The target is the molybdopterin synthase sulfur carrier subunit from Methanobacteriales.

Target sequence: MVNVKFLARFRDITGKRSVSIEHNGSISDLMNTLTEKYGNEFKDALFDKKGNLRDYMKIIVNGEDVESNGGLESNVENNDEVVIFQTIAGG

Starting minibinder sequence: GLPVIRIPSEAFAEIVYLLVRLYGGNSPREIIRRLFETYREHYPDHRVVIYDEGGEVVEIPLPREPSEEEYERIFREYEEWLRRRRQ

All structures and outcomes here are computed predictions, not measurements.

## Candidate 1: Tyr23

Does asparagine in place of the binder's Tyr23 impair binding?

Prediction: No; modelled binding is left intact. In a binder loop, tyrosine rests against target Ile88, which asparagine only grazes. The ring seems dispensable in this setting, but the starting design remains the baseline.

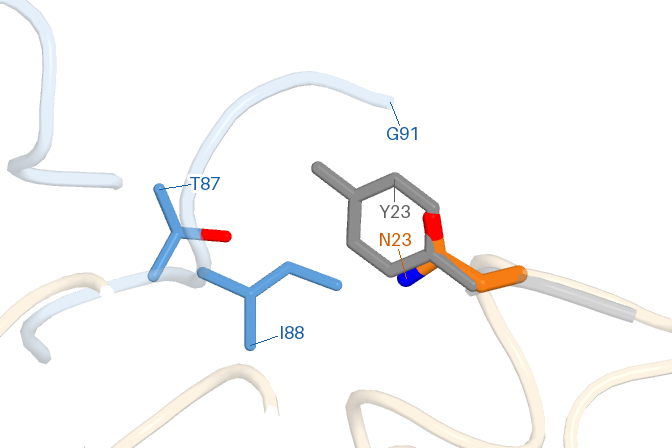
Asparagine (orange) in place of binder Tyr23 (gray), with target Thr87, Ile88 and Gly91 (blue). Only one of the repeated predictions is pictured each time, with dashes for its possible hydrogen bonds; the discussion ignores those that don't recur across predictions.

## Candidate 2: Tyr43

Is proline in place of the binder's Tyr43 deleterious to binding?

Prediction: Yes, it is predicted to be deleterious. This loop tyrosine lies against target Tyr56, and with proline the binder cannot be placed reliably. Lost aromatic packing or a constrained backbone could be responsible.

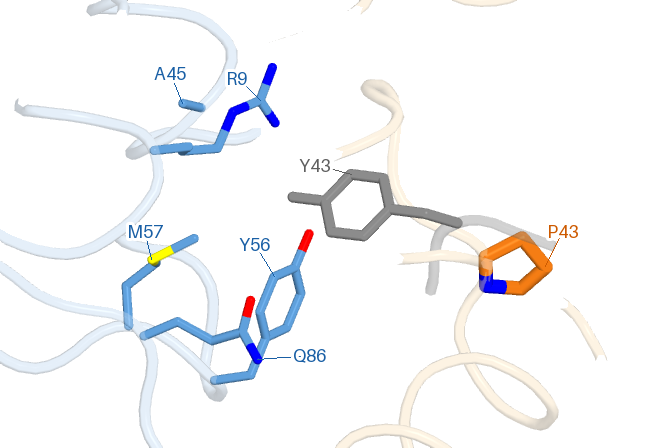
Proline in place of binder Tyr43, overlaid on the baseline pose, with target Arg9, Tyr56 and Gln86.

## Candidate 3: Ile31

If we put leucine in place of the binder's Ile31, do we lose affinity?

Prediction: No, predicted affinity is kept. Both isomers just brush target Ile88 from the binder's second helix, so their branching probably matters little. The baseline stands.

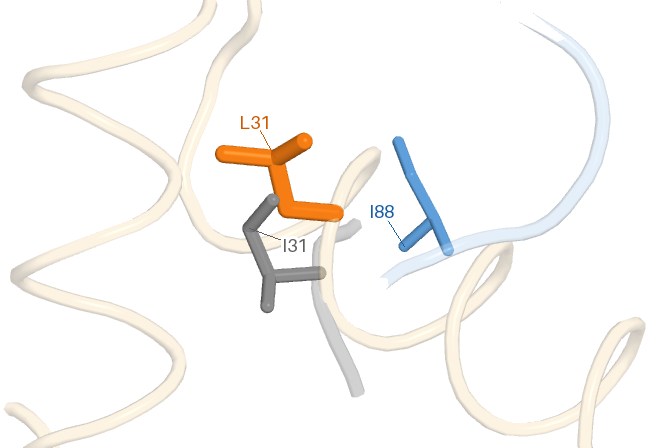
Leucine in place of binder Ile31, with target Ile88.

## Candidate 4: His42

Does phenylalanine in place of the binder's His42 impair binding?

Prediction: Yes, modelled binding is impaired. Histidine in the second helix meets target Tyr56, whereas phenylalanine leaves the binding mode uncertain. The site may prefer a smaller or more polar ring.

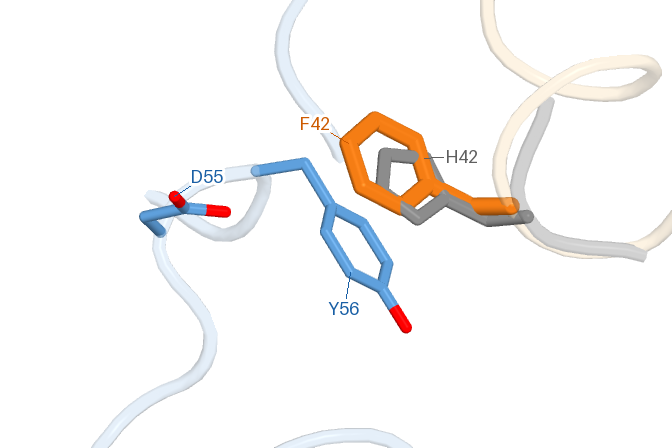
Phenylalanine in place of binder His42, overlaid on the baseline pose, with target Asp55 and Tyr56.

## Candidate 5: Glu37

Is leucine in place of the binder's Glu37 deleterious?

Prediction: No, it is computed to be neutral. Glutamate in the second helix skims target Ala89, while leucine makes no lasting contact. Binder Tyr43 also leaves target Tyr56 at no evident cost, so that contact alone may not explain the proline result. The baseline is unchanged.

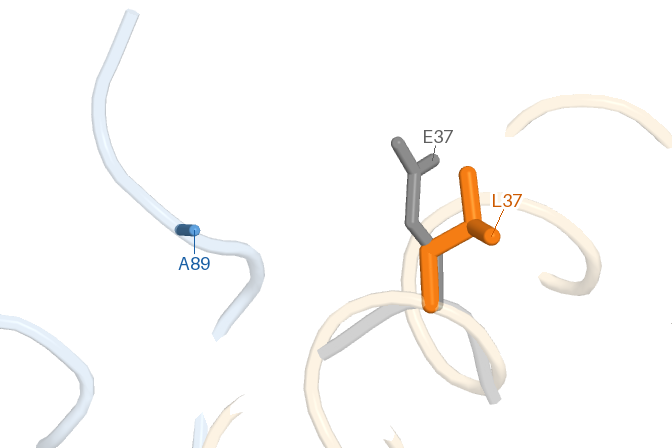
Leucine in place of binder Glu37, with target Ala89.

## Candidate 6: Glu10 and Ile15

If the binder has leucine in place of Glu10 and lysine in place of Ile15, do we lose affinity?

Prediction: Yes, predicted affinity falls. In the binder's first helix, Glu10 forms a salt bridge with target Arg17, and Ile15 nestles against target Leu7 and Phe85. The variant has no dependable placement. Burying lysine's charge is a plausible cause, though neither edit is tested alone.

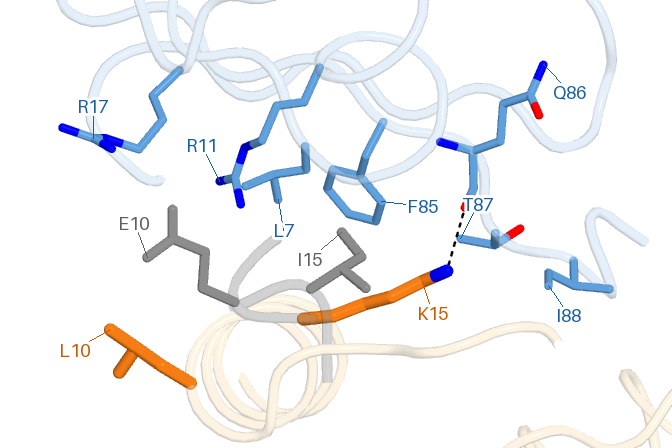
Leucine and lysine in place of binder Glu10 and Ile15, with target Leu7, Arg17 and Phe85.

## Candidate 7: Ala11

Does aspartate in place of the binder's Ala11 impair binding?

Prediction: No, it greatly improves modelled binding. Alanine in the first helix simply touches target Arg11. Aspartate forms a salt bridge with that arginine, sits against target Leu7 and Ala8, and hydrogen-bonds to the Ala8 backbone. This short carboxylate appears to gain far more than is lost with the hydrogen bond from binder Arg34 to the target's Ala89 backbone. The candidate becomes the baseline.

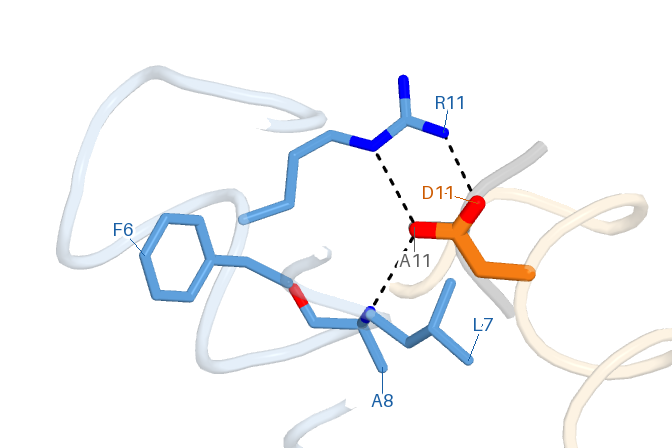
Aspartate in place of binder Ala11, with target Leu7, Ala8 and Arg11.

## Candidate 8: Glu14

Is alanine in place of the binder's Glu14 deleterious?

Prediction: Yes, it is expected to be deleterious. From the first helix, glutamate forms salt bridges with target Lys5 and Arg17 and leans on target Leu7. Alanine holds none of these, presumably lacking both reach and charge. Binder Tyr43 also parts from target Tyr56.

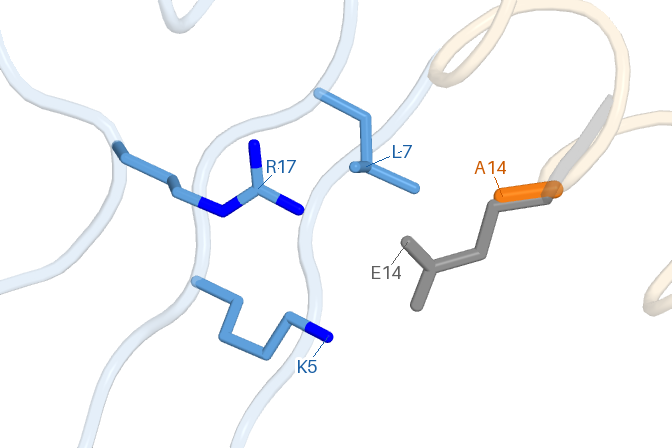
Alanine in place of binder Glu14, with target Lys5, Leu7 and Arg17.

## Candidate 9: Ile15 and His42

If the binder has phenylalanine in place of Ile15 and methionine in place of His42, do we lose affinity?

Prediction: Yes, computed affinity falls sharply. In the baseline, isoleucine contacts target Leu7 and Phe85, and histidine contacts target Tyr56. The variant yields no convincing complex. Phenylalanine may crowd its site and methionine may replace a ring poorly, but their effects cannot be separated.

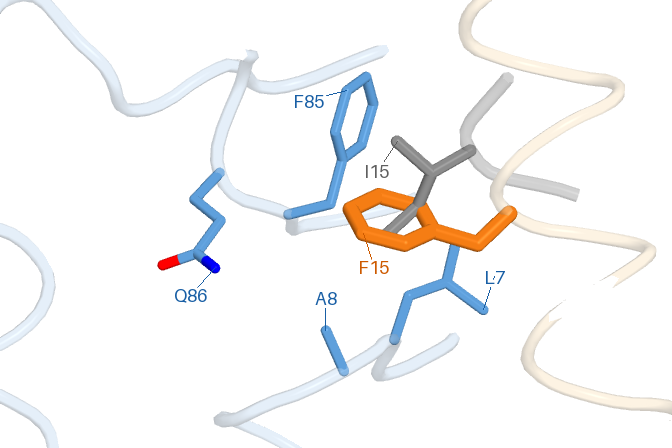
Phenylalanine in place of binder Ile15, with target Leu7, Ala8, Phe85 and Gln86.

## Candidate 10: Arg34

Does tyrosine in place of the binder's Arg34 impair binding?

Prediction: No; predicted binding is about the same. Arginine in the second helix lies along target Ile88, while tyrosine hardly reaches target Thr87. Shifts elsewhere may cancel out: for example, binder Leu18 and Leu22 pick up target Val83 and Asp65, while binder Ile7 and Leu35 lose target Ala8 and Ile88. The baseline keeps arginine.

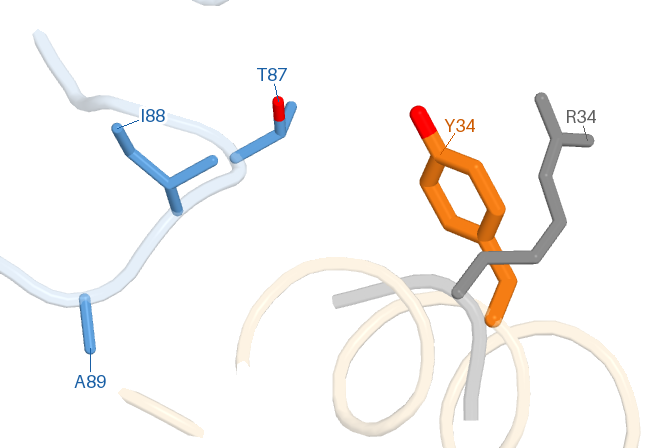
Tyrosine in place of binder Arg34, with target Thr87, Ile88 and Ala89.

## Candidate 11: Asp11

Is methionine in place of the binder's Asp11 deleterious?

Prediction: Yes, it is modelled as severely deleterious, and the binder's placement becomes uncertain. Methionine is longer and uncharged, a poor substitute for a carboxylate that engages target Arg11 and the Ala8 backbone. Together with alanine's result, this suggests those polar interactions matter greatly.

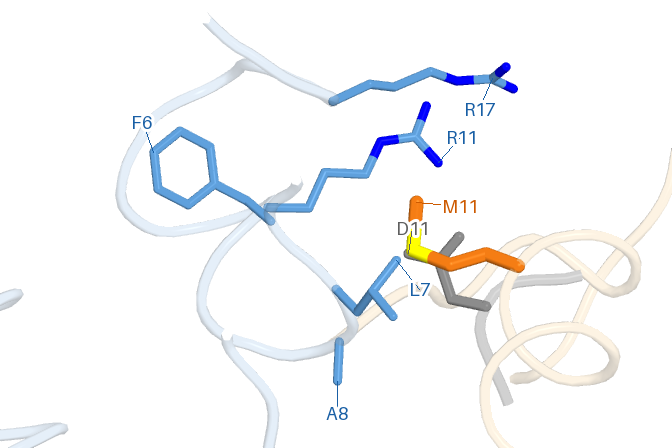
Methionine in place of binder Asp11, with target Leu7, Ala8 and Arg11.

## Candidate 12: Arg6 and Asn26

If the binder has leucine in place of Arg6 and methionine in place of Asn26, do we lose affinity?

Prediction: No, we gain predicted affinity. On the first strand, arginine only grazes target Asp12, and leucine only grazes target Ala8. In the loop, asparagine has no stable partner, whereas methionine settles against target Ile88. That hydrophobic contact may help, but the gain belongs to the pair, and both edits join the baseline.

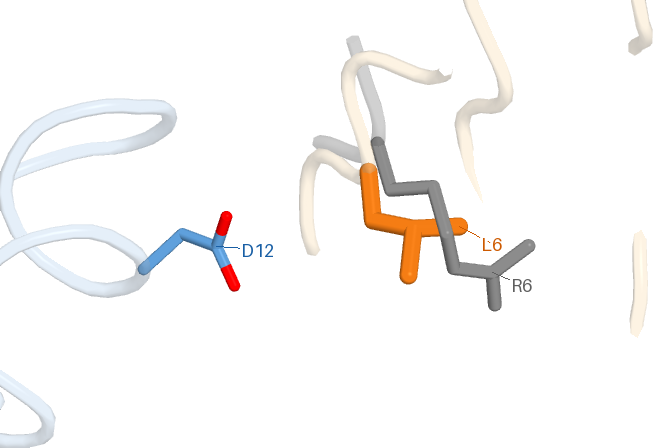
Leucine in place of binder Arg6, with target Asp12.

## Candidate 13: Leu19

Does serine in place of the binder's Leu19 impair binding?

Prediction: No, it improves computed binding. Leucine in the first helix presses on target Phe85 and Thr87; serine instead hydrogen-bonds to Thr87. Binder Leu22 now reaches target Lys58 and Phe85, and binder Tyr23 trades a hydrogen bond to target Lys58 for packing against target Thr87. The smaller residue may let its neighbors fit more closely. Serine enters the baseline.

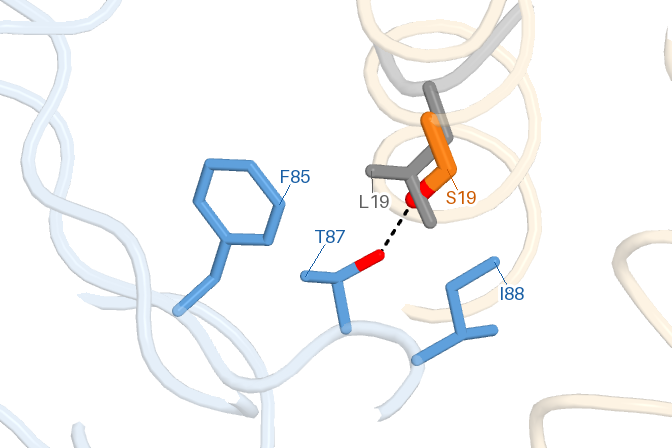
Serine in place of binder Leu19, with target Phe85, Thr87 and Ile88.

## Candidate 14: Ser19

Is histidine in place of the binder's Ser19 deleterious?

Prediction: Yes, it is predicted to be strongly deleterious. Histidine also hydrogen-bonds to target Thr87, adds a bond to the target's Ile88 backbone, and touches both residues and target Phe85. Binder Ile31 gains contact with target Ile88 too. However, binder Leu22 and Tyr23 lose the packing they gained with serine, suggesting that bulk here costs more than the added contacts provide.

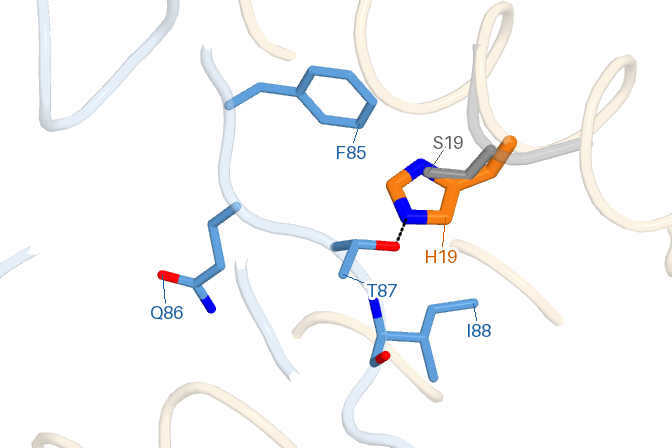
Histidine in place of binder Ser19, with target Phe85, Thr87 and Ile88.

## Candidate 15: Val49

If we put arginine in place of the binder's Val49, do we lose affinity?

Prediction: No, modelled affinity is kept. Neither residue consistently reaches the target from the second strand, which probably explains the tolerance. Binder Tyr43 gains a hydrogen bond to target Gln86 without clear benefit, and the baseline retains valine.

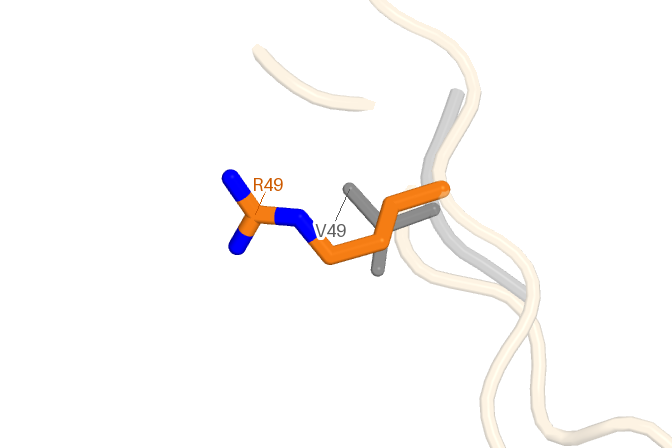
Arginine in place of binder Val49, with no target residue near enough to show.

## Candidate 16: Leu18 and Leu22

Do valine in place of Leu18 and lysine in place of Leu22 impair this binder's hold on the target?

Prediction: Yes, modelled binding is badly impaired. Both first-helix leucines contact target Phe85, and Leu22 also meets target Lys58 and Ile60. No reliable arrangement emerges for the variant. Valine may be too short, and lysine may be repelled by target Lys58, but neither edit is isolated.

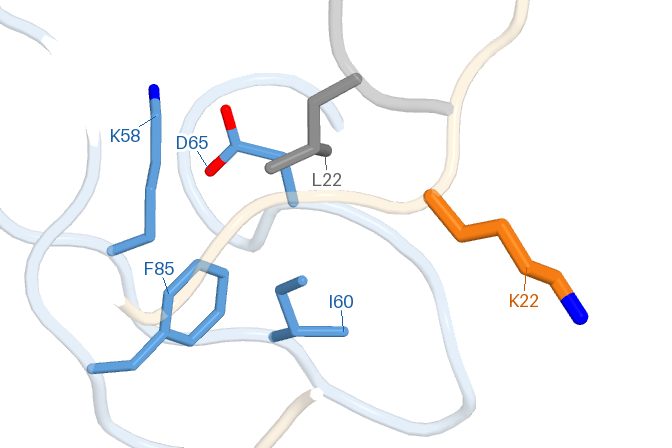
Lysine in place of binder Leu22, overlaid on the baseline pose, with target Lys58, Ile60, Asp65 and Phe85.

## What the predictions favor

Candidate 13 ranks best and is predicted to bind far better than the start. It carries leucine in place of Arg6, aspartate in place of Ala11, serine in place of Leu19 and methionine in place of Asn26.

Final sequence: GLPVILIPSEDFAEIVYLSVRLYGGMSPREIIRRLFETYREHYPDHRVVIYDEGGEVVEIPLPREPSEEEYERIFREYEEWLRRRRQ

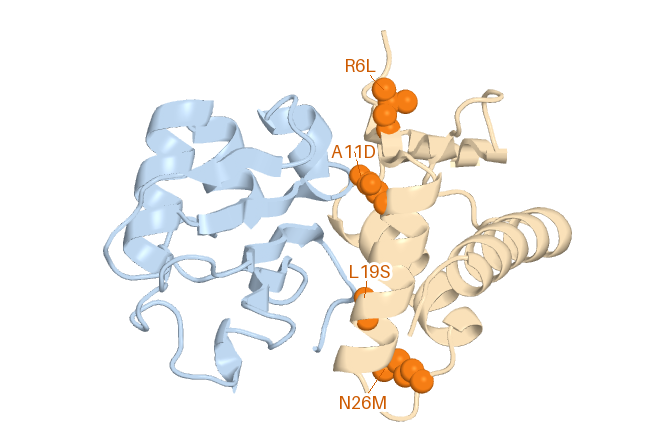
The final complex, with the target pale blue, the binder pale orange and the side chains that differ from the start as orange spheres.

The predictions favor a first helix with an acidic stretch followed by a largely hydrophobic one. Aspartate at binder position 11 suits target Arg11 and the Ala8 backbone, and glutamate at 14 suits target Lys5. Binder Ile15, Leu18 and Leu22 cover the target's Leu7, Ile60 and Phe85, while a small, polar serine at 19 meets target Thr87. Beyond that helix, they favor keeping binder His42 and Tyr43, and adding Met26, against target Ile88, together with binder Leu6.

Binder positions 23, 31, 34, 37 and 49 tolerate the edits tried. The predictions argue against nonpolar residues at 11, alanine at 14, bulk at 19, phenylalanine at 42 and proline at 43. Less certainly, because those edits come in pairs, they also discourage adding charge or changing size among the hydrophobic residues at 15, 18 and 22.